Biochemist: The target is a bacterial ACT domain-containing protein: MNAGPQDLEVRLPNRPGALADLGQALGSAGVSLEGGGVFTDDECAVAHYLVDDGGAAVDAVVAAGLGPAVVRDVVITRLDQETPGQLGALARLLGDAGVTVLVQYSDHAGKLVLLVSDEDTAVCRNVVDRWERG

The starting minibinder is: SKRLVVVLFDDEGLTEEEIIKEAYEIIKEYDLESYFENTSYEMSYKRFKDINGKPVVAVYFRFN

Co-folded model of the target and the binder:
């Protein structure tokens, strides 16, 4: 049994074709991307993708000579999709609890994916669990 | 379980000391040092050839 989905972070060269190289490496290894994106800031492109098998994802990145790469656990929750402002409300609760959200995206099932520091993970899970109860 | 991996060129057959040094230089270059703060980790490495046939070393960090 896999440990559940993880976030794959990959540092990419900021040049044409870099994302295609990553996509080809993961696709050839049969690693499905379940959400995420790529963001560029001047000299750096950083990809974050939700993957079912972090070990397989790392192996694929390494085989392609790409990286640096990091895999880490995420916090996942649901939002009431019909109520505007839900992300903001949850983000406020996290902020009040002292949690900084490092990366946020949605998975392909519409669930909210959150990356937080190791130090914030337990508090983040607690806030999310309470949020889900109401 | 958090893992970080760096890939180094191994054209000249890096020694273990050089592997460790170069891995940390890359970690610094990409501003990834925060992953190492207030945590313990295990390091390992593996030599291989990448998809282009270039000799490389993958350096793995497993964090606890």
């Amino acid at each position: 049994m896999n440990a559940g989905p993880q976030d794959l972070e990959v540092r990419l060269p900021n040049r044409p074709g870099a994302l295609a190289d990553l996509g080809q490496a993961l696709g050839s290894a049969g690693v499905s991307l379940e959400g995420g994106g790529v963001f560029t800031d001047d000299e750096c492109a950083v990809a974050h993708y939700l993957v079912d098998d972090g070990g397989a994802a790392v192996d694929a990145v390494v085989a392609a000579g790409l990286g640096p790469a990091v895999v880490r656990d995420v916090v996942i929750t649901r939002l009431d999709q019909e109520t505007p402002g839900q992300l903001g409300a949850l983000a406020r609760l996290l902020g009040d609890a002292g949690v900084t959200v490092l990366v946020q995206y949605s998975d392909h099932a519409g669930k909210l994916v959150l990356l937080v520091s190791d130090e914030d993970t337990a508090v983040c899970r607690n806030v999310v669990d309470r949020w889900e109860r109401g | 379980s958090k893992r970080l991996v760096v890939v180094l060129f191994d054209d000249e057959g890096l020694t273990e000391e050089e592997i460790i040094k170069e891995a940390y230089e890359i970690i610094k270059e990409y501003d990834l040092e925060s992953y190492f703060e207030n945590t313990s980790y295990e390091m390992s490495y593996k030599r291989f050839k990448d998809i282009n046939g270039k000799p490389v070393v993958a350096v793995y960090f497993r964090f606890n």

Structural biologist: Every structure and binding outcome here comes from prediction, not measurement.

Biochemist: If the starting binder acquires F9N and D31Q, which way does binding move?

Structural biologist: Upward, by prediction, so this becomes the working design. Binder position 31, in a loop, gives up a glancing contact with target R11, while position 9, in strand 1, has no lasting contact either way. The contacts don't explain the gain.

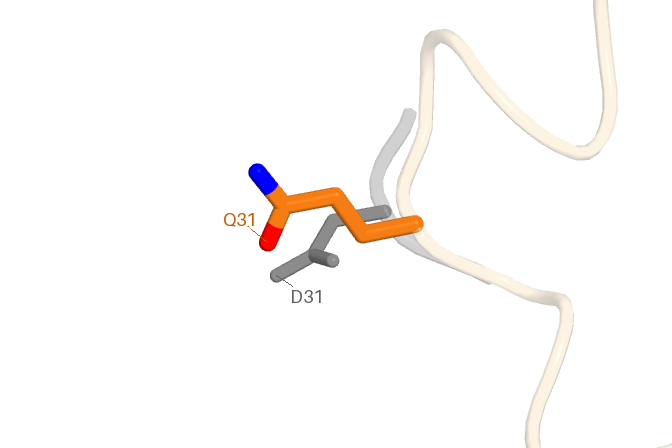
Binder replacement D31Q, with the old side chain gray and the new one orange; target residues, blue in close-ups, are too distant to appear. The close-ups each come from a single predicted structure, whose polar contacts are dashed; the text follows the consensus of the predictions, so the two can differ.

Biochemist: Do Y35L and V56I strengthen the binder's hold?

Structural biologist: Yes, predicted binding strengthens, and both are carried forward. In binder helix 2, L35 still rests against target V70 but loses tyrosine's hydrogen bond to target E9. In strand 3, the longer I56 reaches target V62, which valine did not. Both put aliphatic side chains against nonpolar surface, so either could contribute.

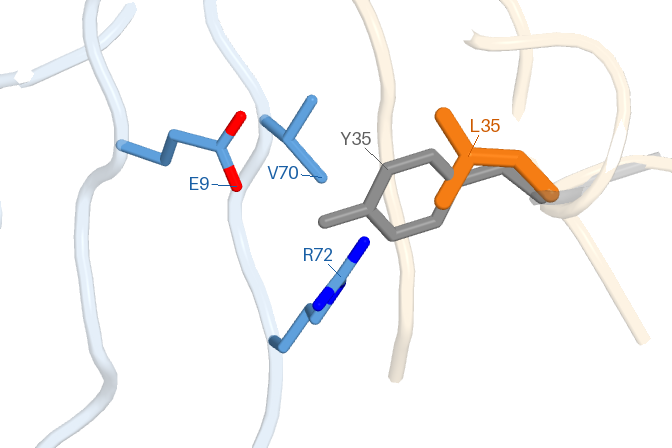
Binder replacement Y35L with target E9, V70 and R72.

Biochemist: Do V6Y and I56A undermine what the working design does well?

Structural biologist: Yes, they undermine predicted binding. Y6 in binder strand 1 leans more fully on target P68, but binder I26 loses its contact there. The small A56 cannot reach target V62, and binder I51 loses its backbone hydrogen bond to target A63. The losses apparently outweigh the new packing.

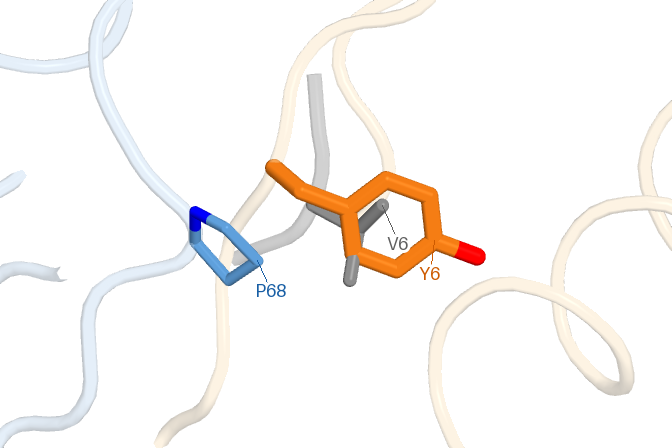
Binder replacement V6Y with target P68.

Biochemist: Is the variant with R3Y and V7K worth pursuing?

Structural biologist: No, it is predicted to bind worse. In binder strand 1, Y3 keeps the backbone bond to target V71 and adds contacts with target G54, G55 and V58. But K7 loses valine's packing on target V62. Putting a charge beside that nonpolar residue may cost more than the ring gains.

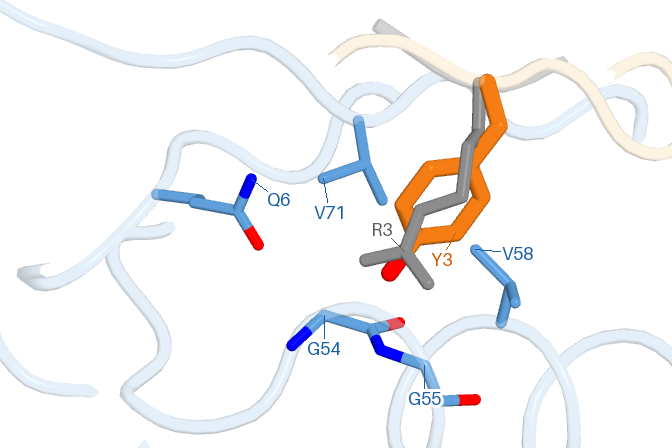
Binder replacement R3Y with target G54, G55, V58 and V71.

Biochemist: Is binding impaired by K2L and V5I?

Structural biologist: Yes, in the model it is. Leucine at binder loop position 2 lies against target R72 and D118 but cannot form lysine's salt bridge to the latter. In strand 1, I5 retains target V58 while losing packing on V62 and A69, suggesting that even one extra carbon disturbs the fit.

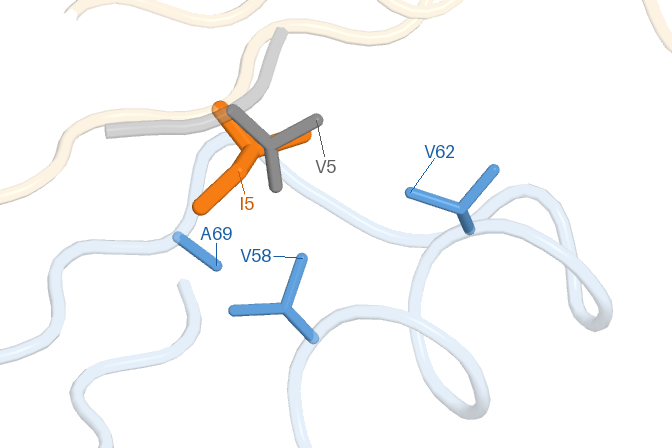
Binder replacement V5I with target V58, V62 and A69.

Biochemist: Does the variant with K2R and V5W bind more tightly or more loosely than the working design?

Structural biologist: Far more loosely, by prediction. Binder R2 preserves the salt bridge to target D118. W5 contacts target V58, V62 and V71 but stops packing against A69, and binder Y60 loses target V58. With the charge conserved, tryptophan's bulk is the likelier cause.

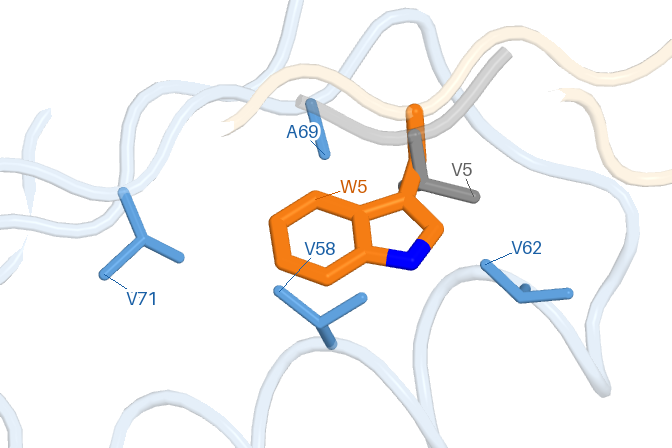
Binder replacement V5W with target V58, V62, A69 and V71.

Biochemist: Suppose the working design acquires K2Y and A58W. Where does binding go?

Structural biologist: Sharply downward in the prediction, which yields no reliable placement of the binder, so the new contacts are unknown. Tyrosine lacks the charge that pairs with target D118, and tryptophan may not fit where binder A58, in strand 3, meets target V62.

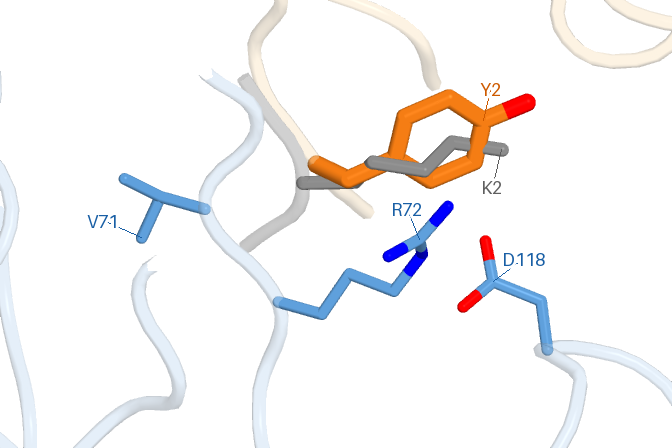
Binder replacement K2Y with target V71, R72 and D118.

Biochemist: Do L4G, Y30T and N38D strengthen the hold on the target?

Structural biologist: No, computed binding weakens. T30 in binder helix 1 keeps tyrosine's contacts with target R11 and P68, and binder positions 4 and 38 only graze the target to begin with. The contacts explain little, though flexible glycine might destabilize strand 1.

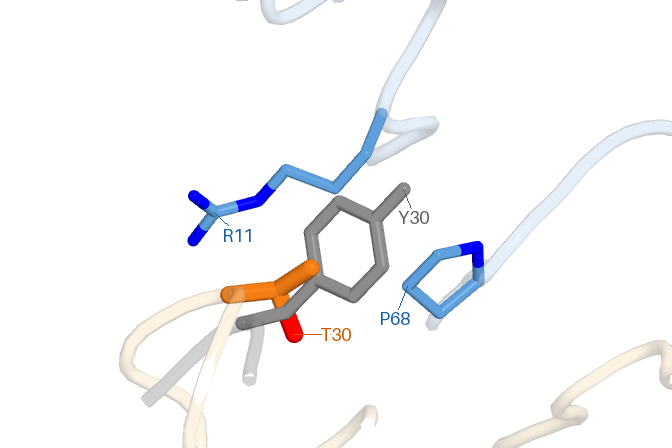
Binder replacement Y30T with target R11 and P68.

Biochemist: Do Y30F and L35Y undermine the working design?

Structural biologist: Yes, they are predicted to. Binder F30 still meets target R11 and P68, and Y35 regains its hydrogen bond to target E9 and lies against R72. Added contacts don't explain a decline. The result fits a preference for leucine at 35, although neither swap at that position comes alone.

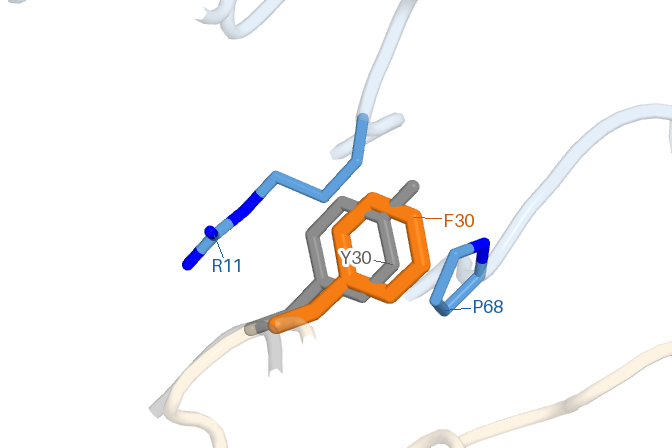
Binder replacement Y30F with target R11 and P68.

Biochemist: Is the variant with L4I and V5H worth pursuing for binding?

Structural biologist: No, it is expected to bind far worse. In binder strand 1, I4 gains packing on target V70, but H5 loses it on target A69, and binder Y60 loses target V58. Histidine's polar ring probably suits the patch around target V58 and V62 poorly.

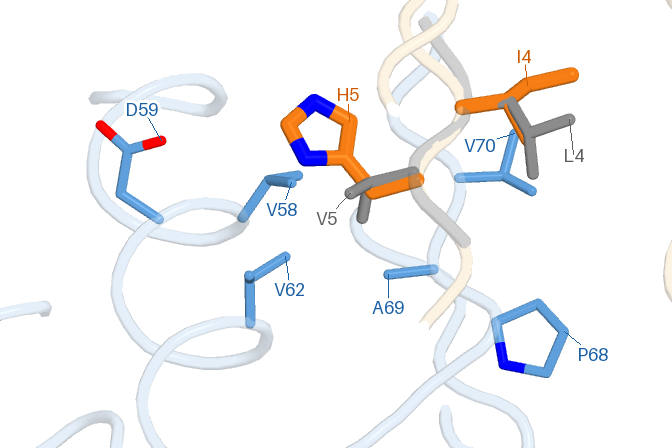
Binder replacements V5H and L4I with target V58, V62, A69 and V70.

Biochemist: Is binding impaired by S1A and L32K?

Structural biologist: Yes, severely in the prediction, and no dependable arrangement of the complex emerges. In the working design, terminal S1 hydrogen-bonds to target Q6 and D73 through its backbone, which alanine could also do. L32 in helix 2 covers target P68, so a charge there is the stronger suspect.

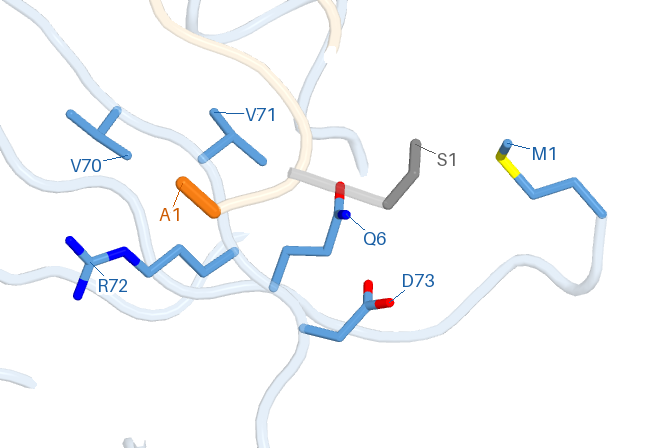
Binder replacement S1A, laid onto the working design's pose, with target Q6, R72 and D73.

Biochemist: With F48T, D50L and I51P, is binding tighter or looser?

Structural biologist: Neither; predicted binding is about the same, so the working design stays. In binder strand 2, T48 loses phenylalanine's contact with target V62 while L50 settles against target G65. In the following loop, proline, which has no amide hydrogen, loses the backbone bond to target A63. Gains and losses may cancel.

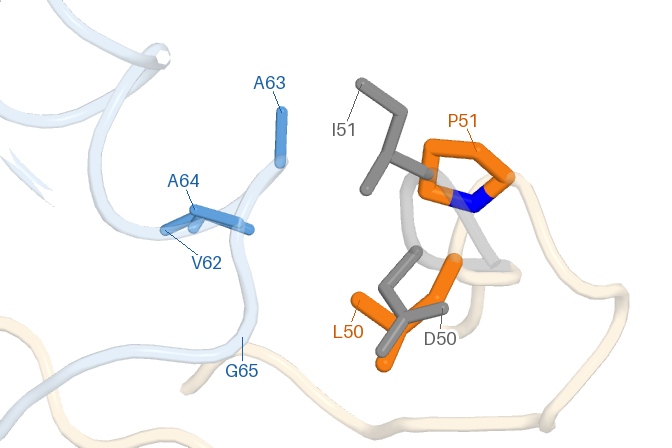
Binder replacements D50L and I51P with target V62, A63, A64 and G65.

Biochemist: If the working design takes on D50N and Y60W, which way does binding move?

Structural biologist: Downward, the model suggests. Binder N50 skims the target much as aspartate does. In strand 3, W60 only brushes target V58, where tyrosine sits firmly, so the larger ring may fit less well.

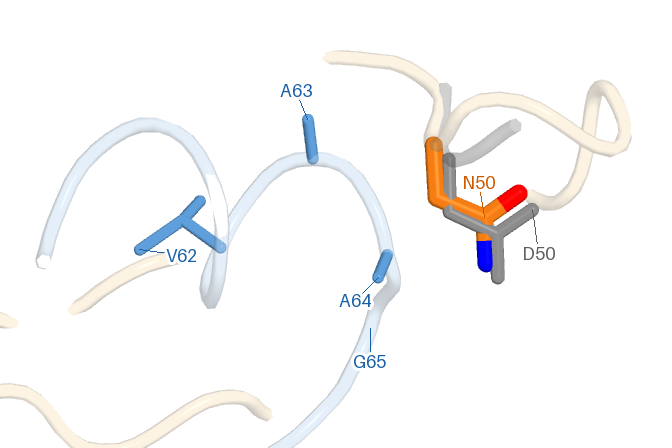
Binder replacement D50N with target V62, A63, A64 and G65.

Biochemist: Do R3H and V6W strengthen the binder's grip?

Structural biologist: No, predicted binding gets much weaker. Binder H3 retains the backbone bond to target V71. W6 presses against target P68, while I26 in binder helix 1 loses that contact. The same exchange occurs with V6Y, suggesting that large rings here crowd the helix away.

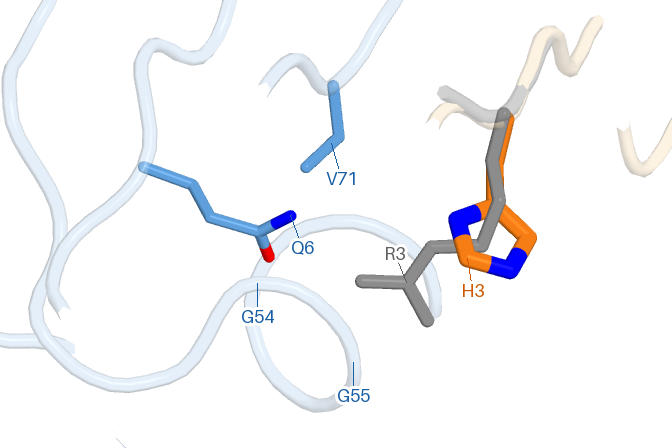
Binder replacement R3H with target Q6, G54, G55 and V71.

Biochemist: Do S1V, R3F and V7N undermine what the working design achieves?

Structural biologist: Yes, modelled binding falls a long way. Binder V1 meets target R72, and F3 spreads over target G54, G55, V58 and V71, but binder K2 loses its salt bridge. N7 trades packing on target V62 for a hydrogen bond to the backbone of target L66. As with lysine, a polar residue seems a poor substitute for V7.

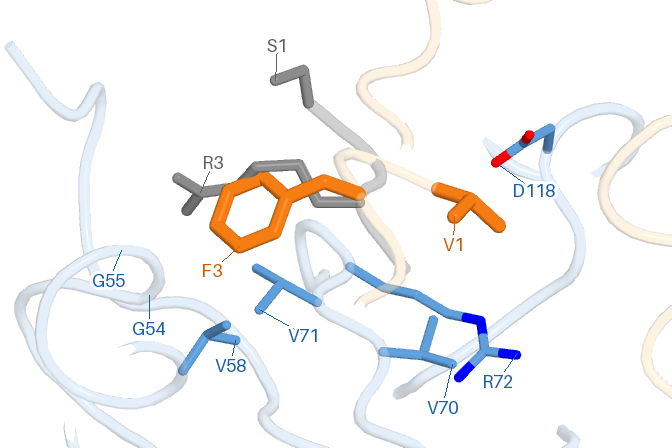
Binder replacements R3F and S1V with target G54, G55, V58, V71, R72 and D118.

Biochemist: Is the variant with L32E and D50R worth pursuing?

Structural biologist: No, its predicted binding is far worse. Binder E32 loses leucine's contact with target P68, and R50 finds no stable partner. Binder L35 also leaves target V70, and backbone bonds to target R11 and A63 disappear. Both charges at 32 accompany large losses, suggesting a need for a nonpolar side chain.

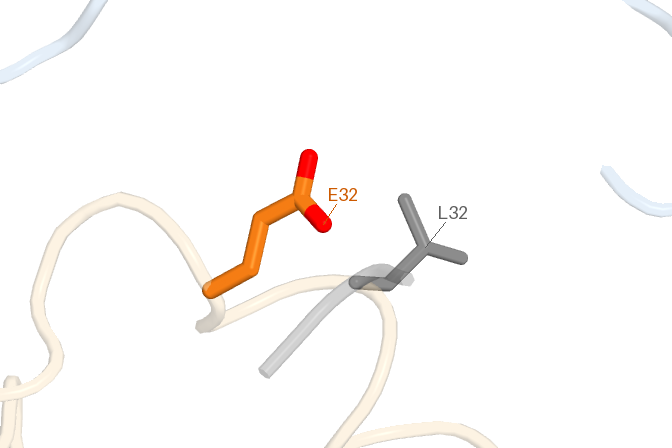
Binder replacement L32E, with the old binder laid onto the new pose and no target residue near enough to draw.

Biochemist: Is binding impaired by Q31D, F48T and I51N?

Structural biologist: Not at all; it is predicted to improve, and all three enter the working design. In the binder loop, N51 keeps the backbone bond to target A63, rests against that residue and adds a side-chain hydrogen bond to its backbone. Binder D31 makes no lasting contact, and T48 largely lets go of target V62. Asparagine's amide is a plausible source of the gain, though it isn't isolated.

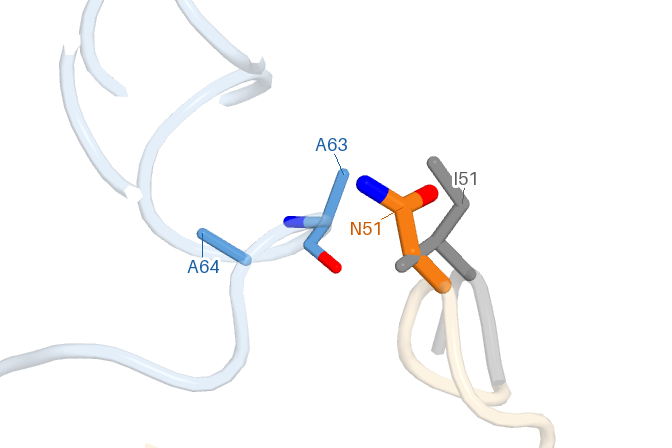
Binder replacement I51N with target A63 and A64.

Biochemist: Do R3L, I26F and I56Y make binding tighter or looser than in this working design?

Structural biologist: Much looser, as computed. Binder L3 reaches target V58, F26 stays on target P68, and Y56 contacts target V62 and G65. Meanwhile binder V7 loses target V62, binder Y30 loses target P68, and binder N51 loses its backbone-to-backbone bond. The larger rings may displace their neighbors.

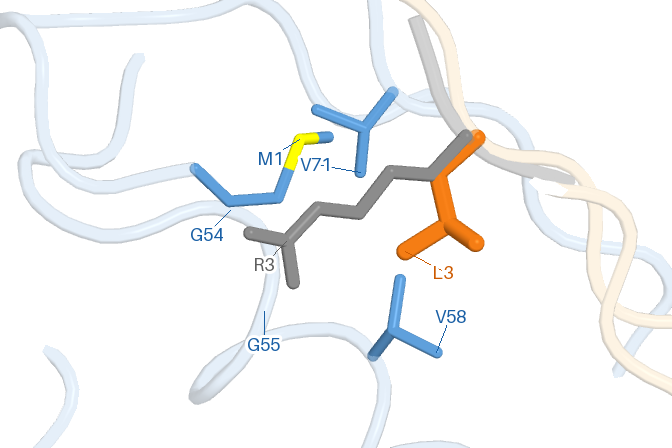
Binder replacement R3L with target G54, G55, V58 and V71.

Biochemist: Suppose the working design acquires A58K and Y60I. Which way does binding move?

Structural biologist: Steeply downward, by prediction. In binder strand 3, K58 forms a salt bridge with target D59 and still meets V62, but I60 loses tyrosine's contacts with target V58 and V62. Binder V5 and I56 lose packing too. The new charge pair apparently cannot repay the disrupted nonpolar cluster.

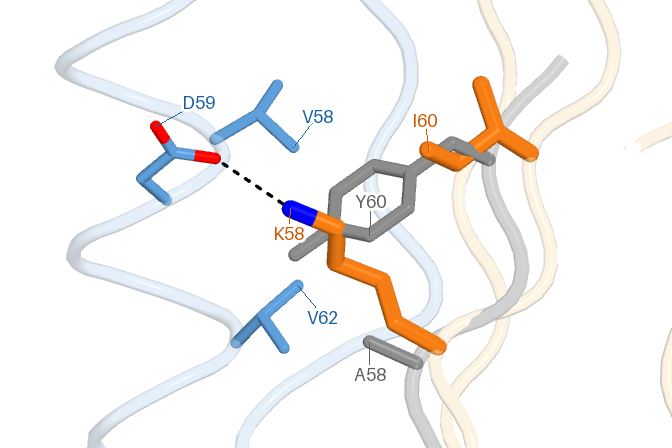
Binder replacements A58K and Y60I with target V58, D59 and V62.

Biochemist: Which design ranks best overall?

Structural biologist: The one carrying F9N, Y35L, F48T, I51N and V56I, with position 31 back at aspartate. It is predicted to bind far better than the start, with a confidently modelled interface: SKRLVVVLNDDEGLTEEEIIKEAYEIIKEYDLESLFENTSYEMSYKRTKDNNGKPIVAVYFRFN

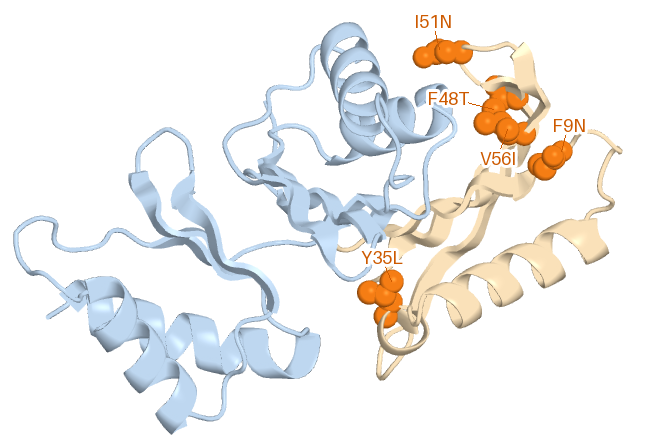
The whole final complex, with the target pale blue, the binder pale orange and side chains that differ from the start as orange spheres.

Biochemist: What does this target want from a binder?

Structural biologist: The predictions favor a strand that pairs with the target's backbone, binder R3 to target V71 and binder V5 to target A69, surrounded by closely fitted nonpolar side chains. Because replacements come in groups, individual preferences are inferences.

The target's helical patch at V58 and V62 appears best served by binder valines at 5 and 7, isoleucine at 56, a small alanine at 58 and tyrosine at 60. Target P68 takes hydrophobic cover from binder I26, Y30 and L32, and target V70 from binder L35. At the edges, the models favor a positive charge at binder position 2 for target D118, and asparagine at 51 for the backbone of target A63.

They disfavor extra bulk at binder positions 5, 6 and 58, polar residues at 7, and charge at 32. Here, a new contact that comes at the expense of established packing usually accompanies weaker predicted binding.